Substitutions in a minibinder against a bacterial BFN domain-containing protein

The target is a bacterial BFN domain-containing protein: MVQVELSKIIIDEKRQDQIIVLKEKNGDRQLPIVIGFLEASSIKMKLAGVEPPRPMTHDLLVSTFEGLDAKLERLIIDKMVNNTFHAKLEFKTKGGEIRIIDARPSDGIALAVRTSAAIFVEEDVLKKAAITKIE

The starting binder is: NHFNMMERYMVRVLEMILYAARRDGETELFELVKALLEEIEQGKITPKKALWIVIESGLVPDYQ

In silico complex, binder last:
């Protein structure tokens, strides 16, 4: 698997699906992922430093798993099925146990930007869906 | 003109960029994507190559 970073959010407009672009940390491959408006808004609010007066859903999720002594270690975008990307949240519990939770990439990214968890993509996903310099 | 599953995905991404560029008055971006979608239809360029050109054009607004 290859580490990536959030590079761009394309089409920042209300009530439409958005596109995020993940870029290889040490390479030139980029992965465009279509995500929902609400998840894109959540990501953008966090990146802009906007603090809501009450916790939003993704803020509550972080408080919940941290309050249960679980740490989000990694987000892994592990497969593409019917043009839908799947992801896994890798948690480490207080006792050191690893727990894997299925998630949409959009929710995983919203949690990763809040927790600074590293984002990874499986090589097979990048081979299928990444864009790279034309050759 | 039957695109495989990934090609259809990349065309969808290009169409989303096209519609947003038109709505937001990003005229240069709109014309670039429109021209590339026409070339895809004509078989002159692959969706993957077209999407790379758009993403690397410097015309797509970044999140801030």
């Amino acid at each position: 698997m290859v580490q990536v970073e959030l590079s761009k959010i394309i089409i920042d407009e209300k009530r439409q699906d958005q596109i995020i672009v993940l870029k290889e940390k040490n390479g030139d491959r980029q992965l465009p992922i279509v995500i929902g408006f609400l998840e894109a808004s959540s990501i953008k609010m966090k990146l802009a430093g906007v603090e809501p007066p009450r916790p939003m859903t993704h803020d509550l999720l972080v408080s919940t798993f941290e309050g249960l002594d679980a740490k989000l270690e990694r987000l892994i975008i592990d497969k593409m099925v019917n043009n839908t990307f799947h992801a896994k949240l890798e948690f480490k519990t207080k006792g050191g146990e690893i727990r894997i939770i299925d998630a949409r990439p959009s929710d995983g990214i919203a949690l990763a930007v809040r927790t600074s968890a590293a984002i990874f993509v499986e090589e097979d996903v990048l081979k299928k869906a990444a864009i790279t310099k034309i050759e | 003109n039957h695109f495989n599953m990934m090609e259809r995905y990349m065309v969808r991404v290009l169409e989303m960029i096209l519609y947003a560029a038109r709505r937001d008055g990003e005229t240069e971006l709109f014309e670039l994507v429109k021209a590339l979608l026409e070339e895809i239809e004509q078989g002159k360029i692959t969706p993957k190559k077209a999407l790379w050109i758009v993403i690397e054009s410097g015309l797509v607004p970044d999140y801030q």

All structures here are computed, and every verdict on binding is a prediction drawn from a modelled interface, not a measurement.

Problem: How does changing the binder's isoleucine 55 to phenylalanine affect binding to the target?

Solution: It greatly boosts predicted binding. From helix 3, Ile55 rests against the target's Ile131, whereas Phe55 reaches Val21, Gln30 and Pro32. The larger ring probably fills space that isoleucine leaves open. This candidate becomes the template, the best design so far, on which further substitutions are made and against which they are judged.

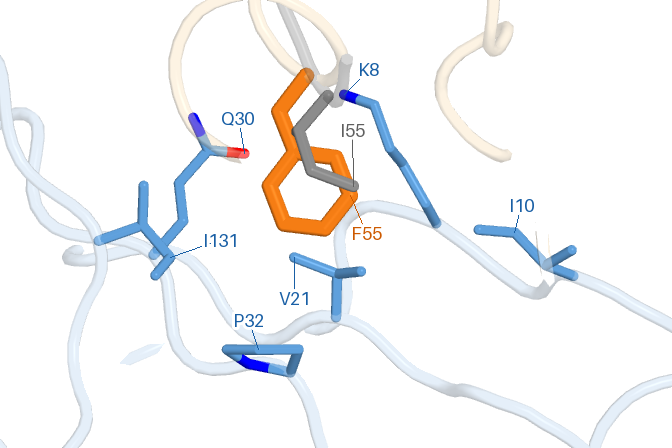
Isoleucine 55 (gray) to phenylalanine (orange), with target residues including Val21, Gln30, Pro32 and Ile131 in blue. In every panel, a dashed line is a polar contact in that particular model; some don't hold up in repeat predictions, and the text doesn't count them.

Problem: Is binding gained or reduced by changing tryptophan 52 to arginine?

Solution: Sharply reduced, the prediction says. Trp52, in helix 3, lies against the target's Asp28 and the stretch from Ile131 to Lys133. Arginine reaches Ile134 but gives up Asp28 and Thr132. A flexible, charged chain seems a poor replacement for a broad ring on these loops.

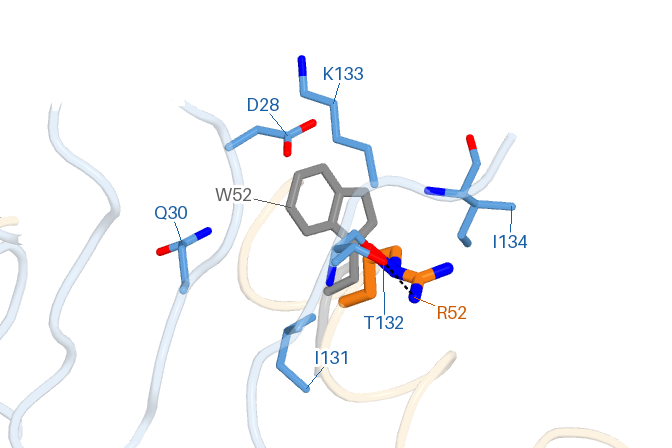
Tryptophan 52 to arginine, with target Asp28 and Ile131 through Ile134.

Problem: Estimate whether glutamate 56 to arginine improves, impairs or maintains binding.

Solution: It is expected to impair binding. Glu56, in helix 3, forms a hydrogen bond with the target's Gln30, while arginine finds no lasting partner. Glutamate can accept a hydrogen bond from an amide and arginine's side chain cannot, which may explain the loss.

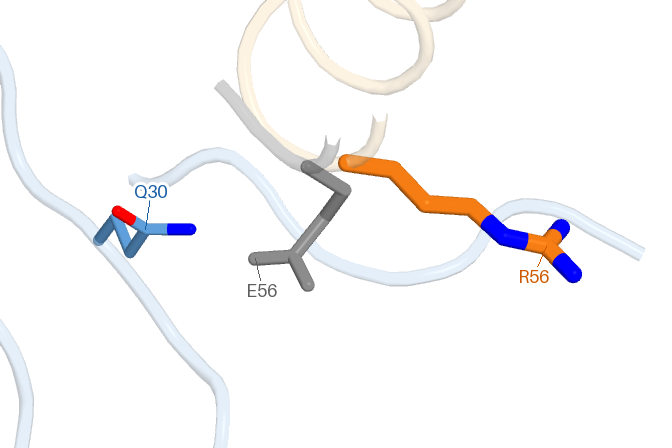
Glutamate 56 to arginine, with target Gln30.

Problem: Does alanine 20 to methionine favour binding or disfavour it?

Solution: It strongly disfavours modelled binding. Ala20, in helix 1, just grazes the target's Ile10, Ile11 and Asp12. Methionine settles against Ile10, and the binder's Tyr19 gains contact with Asp12. Added contacts do not explain a loss, though the long side chain may crowd a close approach.

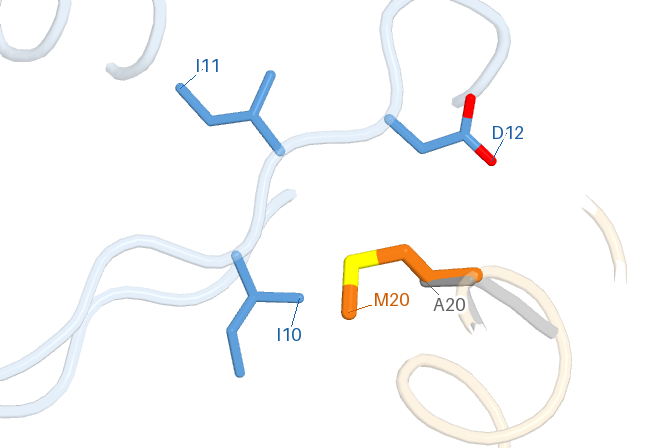
Alanine 20 to methionine, with target Ile10, Ile11 and Asp12.

Problem: Does methionine 5 to alanine cost us anything in binding?

Solution: No real cost; predicted binding holds. Met5, in helix 1, leans on the target's Asn82 and Asn83. Alanine loses that packing but keeps the backbone hydrogen bond to Asn83, suggesting that a greasy side chain adds little against this polar loop. The template keeps methionine.

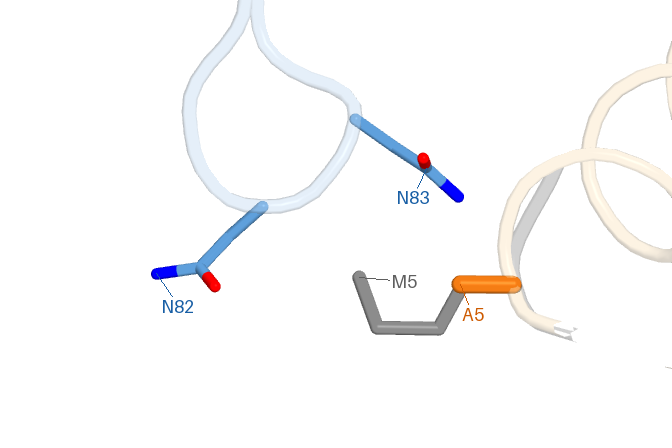
Methionine 5 to alanine, with target Asn82 and Asn83.

Problem: Explain briefly how aspartate 62 to tyrosine changes binding.

Solution: It severely erodes predicted binding. Asp62, in the loop after helix 3, forms a salt bridge with the target's Lys8. Tyrosine touches that lysine but has no charge to offer it, the likely source of the loss. The binder's Tyr63 also loses its backbone hydrogen bond with target Ser7.

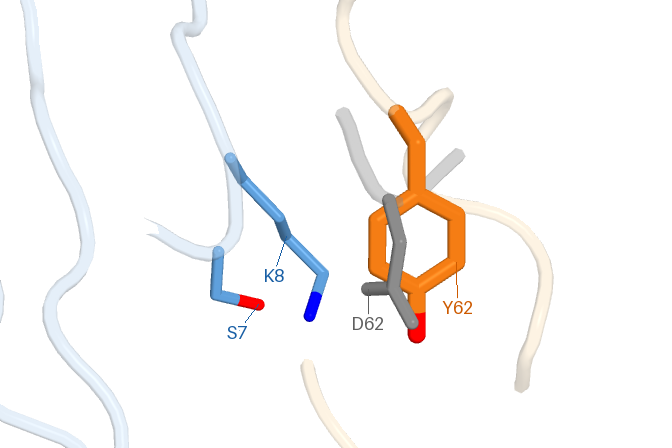
Aspartate 62 to tyrosine, with target Ser7 and Lys8.

Problem: Is binding gained or reduced with tyrosine 9 to glycine?

Solution: Computed binding is greatly reduced. From helix 1, Tyr9 hydrogen-bonds to the target backbone at Pro32 and Val34 and nestles against Val34, Asn83 and Phe85. Glycine keeps none of this, and packing by the binder's Met5, Met10 and Val13 thins too. The tyrosine appears to anchor this end of the helix.

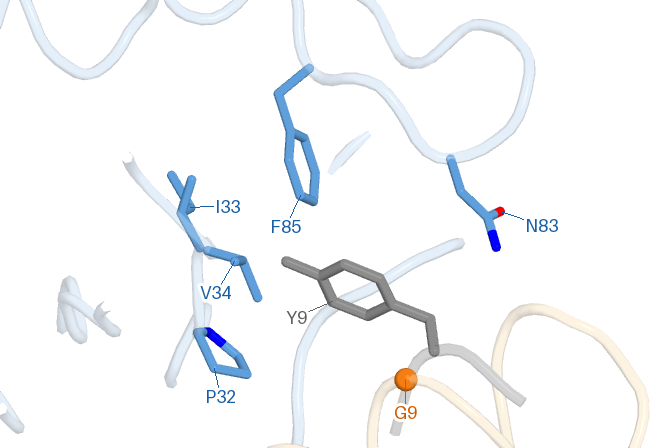
Tyrosine 9 to glycine, with target Pro32, Val34, Asn83 and Phe85.

Problem: Is arginine 12 to alanine likely to improve, impair or maintain binding?

Solution: A large impairment is predicted. Arg12, in helix 1, makes a salt bridge with the target's Asp17, whereas the short, uncharged alanine holds no stable contact. The binder's Val13 also parts from target Pro32. The missing charge pair is the probable cause.

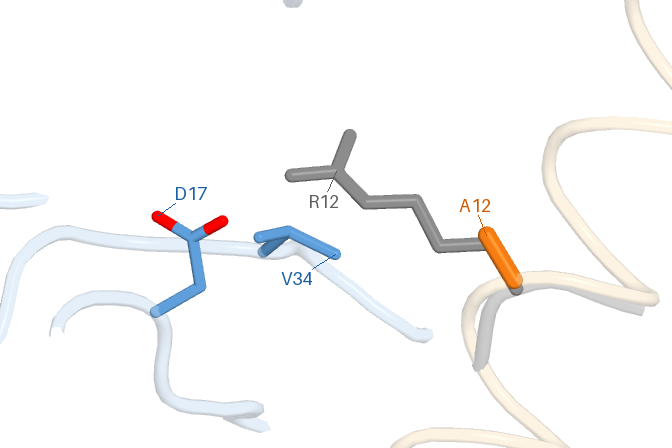
Arginine 12 to alanine, with target Asp17 and Val34.

Problem: Does aspartate 62 to threonine favour or disfavour binding?

Solution: It heavily disfavours binding in the model. Threonine still touches the target's Lys8, but the salt bridge is gone. Since small and large neutral residues both fare badly at this loop position, the negative charge seems to be what matters.

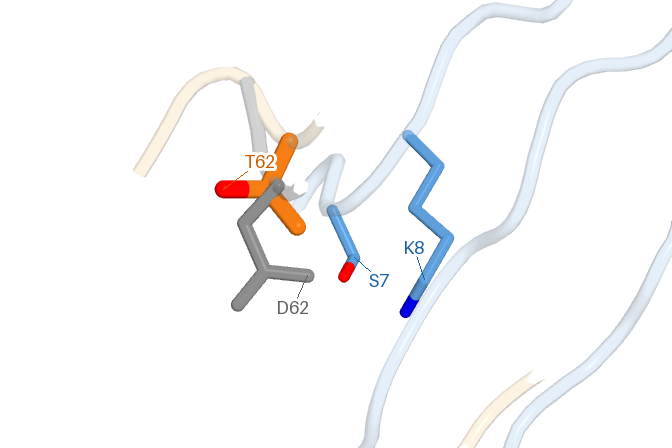
Aspartate 62 to threonine, with target Ser7 and Lys8.

Problem: Is there any cost to binding from lysine 49 to arginine?

Solution: No, computed binding stays about level. Lys49, in helix 3, only brushes the target's Ile134, and arginine makes no persistent contact. The binder's Lys48 loses touch with Ile134, apparently at little cost. This swap of positive side chains is not carried forward.

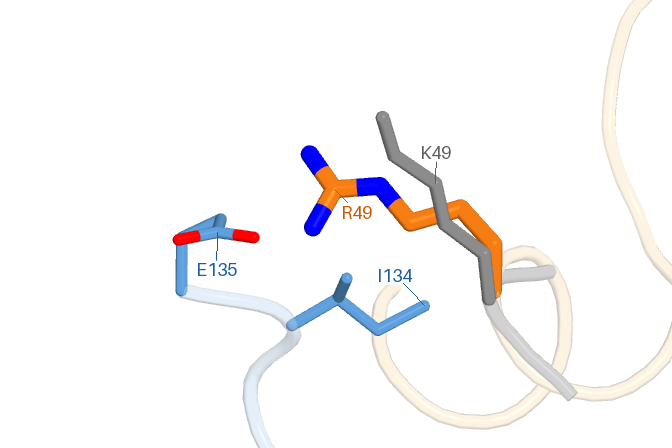
Lysine 49 to arginine, with target Ile134 and Glu135.

Problem: Say what lysine 49 to aspartate does to binding.

Solution: It boosts predicted binding. Where lysine scarcely met the target's Ile134, aspartate sits against it, and the binder's Trp52 and Ile53 join in as Lys48 lets go. A shorter side chain may let the target's tail settle on helix 3 as neither lysine nor arginine does. This candidate, with Phe55 and Asp49, becomes the template.

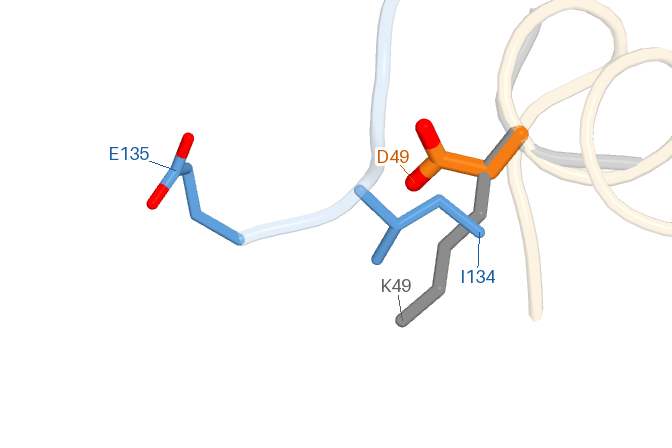
Lysine 49 to aspartate, with target Ile134 and Glu135.

Problem: Do we gain or lose binding with tryptophan 52 to phenylalanine?

Solution: We lose a great deal, by prediction. Phenylalanine preserves the contacts with target Ile131 through Ile134 but no longer reaches Asp28. Arginine lost that contact too, so tryptophan's double ring may be needed to span both target loops.

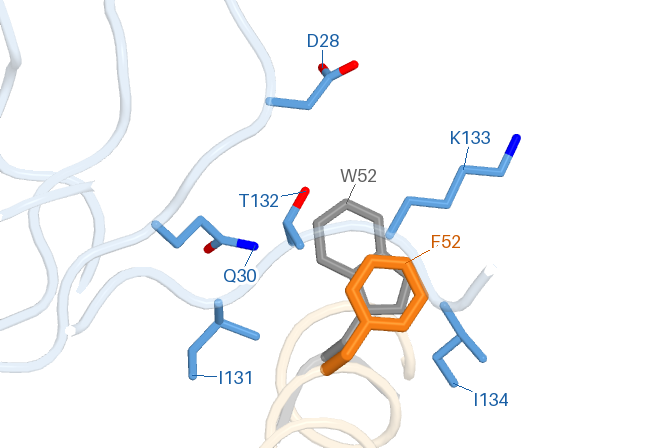
Tryptophan 52 to phenylalanine, with target Asp28 and Ile131 through Ile134.

Problem: Judge whether valine 13 to leucine improves, impairs or maintains binding.

Solution: It is expected to impair binding severely. Either side chain, in helix 1, meets the target's Ile19 and Pro32. With leucine, the binder's Ile17 gains contact with Ile19, but its Tyr19, Arg23 and Phe55 lose their packing against target Arg15, Lys14 and Lys8, respectively. The extra bulk may shift the whole binder.

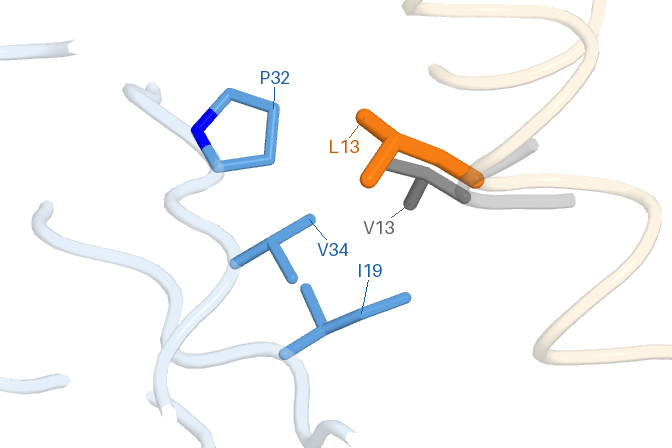
Valine 13 to leucine, with target Ile19, Pro32 and Val34.

Problem: Is binding favoured or disfavoured by alanine 20 to glycine?

Solution: Disfavoured, according to the prediction. Alanine's light touch on target Ile10, Ile11 and Asp12 disappears, and glycine may also loosen helix 1. Taken with the methionine candidate, this suggests a site suited to a small side chain.

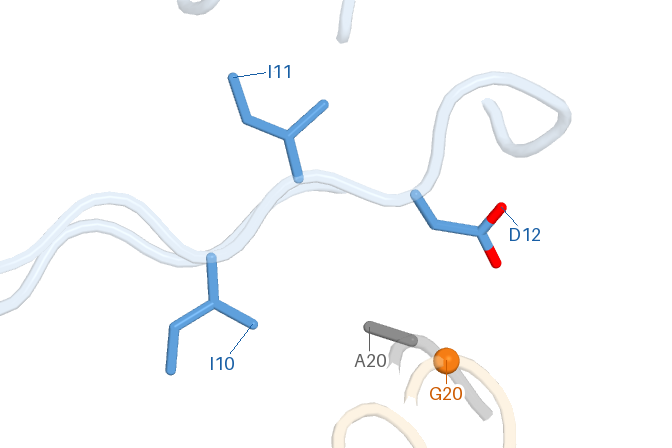
Alanine 20 to glycine, with target Ile10, Ile11 and Asp12.

Problem: Does lysine 48 to tryptophan cost any binding?

Solution: No, modelled binding roughly holds. Lys48, in helix 3, contacts the target's Ile131 and Thr132. Tryptophan keeps only Ile131, while the binder's Met10 picks up target Pro32 and Ala129. These changes may cancel, and the template retains lysine.

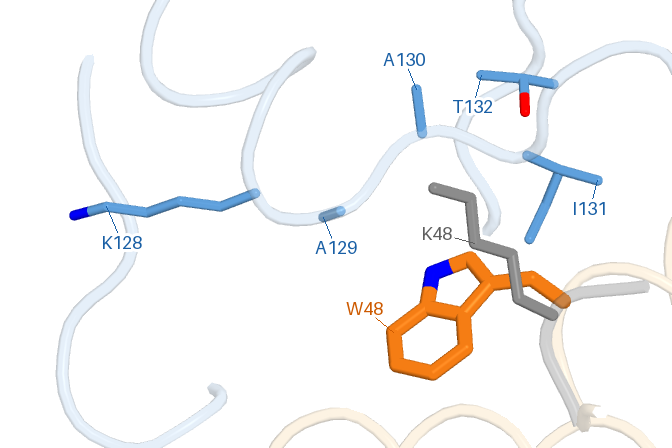
Lysine 48 to tryptophan, with target Lys128 through Thr132.

Problem: How does glutamate 56 to lysine change binding?

Solution: It erodes predicted binding. The hydrogen bond to the target's Gln30 gives way to a glancing contact. Like arginine, lysine is positive and its side chain cannot accept a hydrogen bond, which supports the idea that an acceptor belongs here.

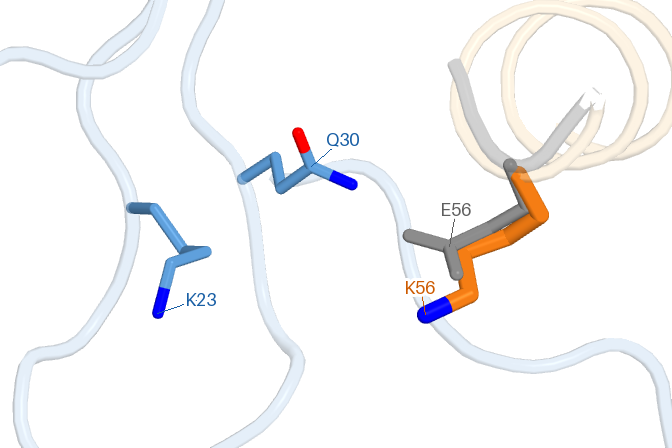
Glutamate 56 to lysine, with target Lys23 and Gln30.

Problem: Is binding gained or reduced with valine 60 to leucine?

Solution: Much reduced, in the model. Both residues lie against the target's Lys8 and Ile10 from the binder's terminal loop, so local contacts do not explain it. Elsewhere, the binder's Phe55 leaves target Lys8 and its Arg23 leaves target Lys14, hinting that the longer side chain disturbs the overall fit.

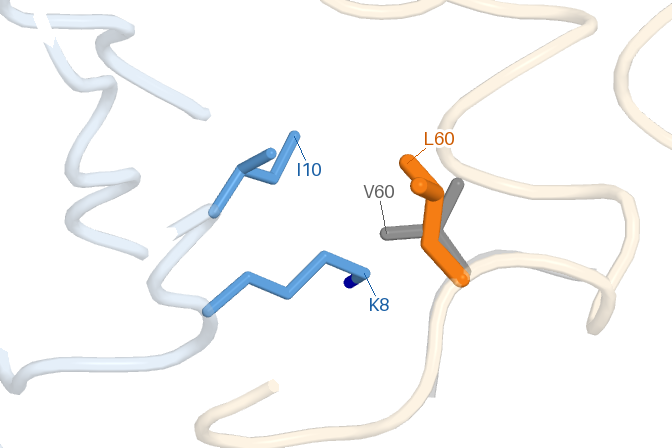
Valine 60 to leucine, with target Lys8 and Ile10.

Problem: Estimate whether arginine 23 to aspartate improves, impairs or maintains binding.

Solution: It is predicted to improve binding. Arg23, in helix 1, forms a salt bridge with the target's Asp12 but also presses against the positive Lys14. Aspartate touches both, removing the repulsion with Lys14 while placing its own negative charge near Asp12. The binder's Ala20 now rests on Asp12, and its Arg22 comes near the like-charged target Arg15. Relief at Lys14 may outweigh the penalties, but these mixed contacts do not settle the reason. Asp23 joins the template.

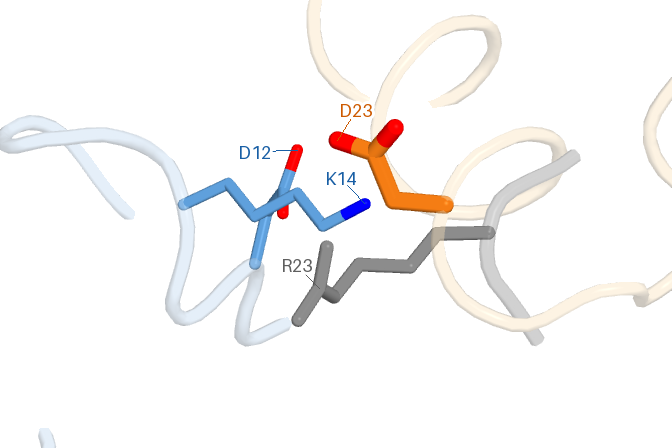
Arginine 23 to aspartate, with target Asp12 and Lys14.

The best design overall combines isoleucine 55 to phenylalanine, lysine 49 to aspartate and arginine 23 to aspartate, and is predicted to bind far better than the starting binder.

Its sequence is: NHFNMMERYMVRVLEMILYAARDDGETELFELVKALLEEIEQGKITPKDALWIVFESGLVPDYQ

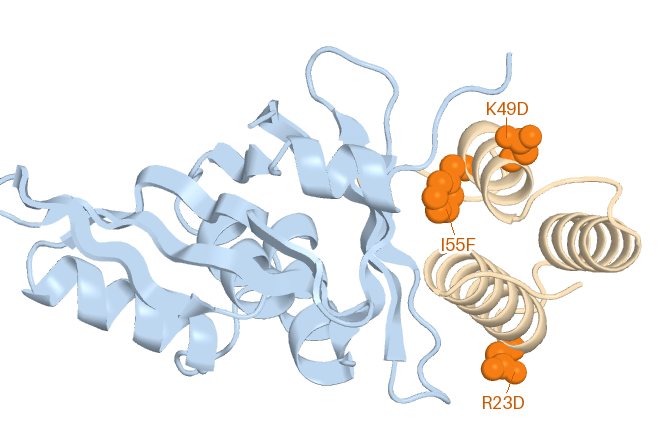
The whole final complex, with the target pale blue, the binder pale orange and the side chains that differ from the start as orange spheres.

The predictions favour a binder with aromatic side chains at three positions. Tyr9 combines packing with hydrogen bonds to the target backbone, Trp52 spans the target's Asp28 and its tail, and Phe55 covers the strand surface around target Val21, Gln30 and Pro32. They also favour matched polar partners: positive Arg12 for target Asp17, negative Asp62 for target Lys8, and the acceptor Glu56 for target Gln30. At binder positions 23 and 49, aspartate is preferred to the long, positive side chains tried.

Compact side chains are favoured at three other binder positions, with valine at 13 and 60 and alanine at 20, while positions 5 and 48 each tolerate the one substitution tested. On these predictions, avoid adding bulk at the compact sites, placing glycine at 9 or 20, replacing the double ring at 52, neutralizing the salt bridges at 12 and 62, or putting a positive charge at 56.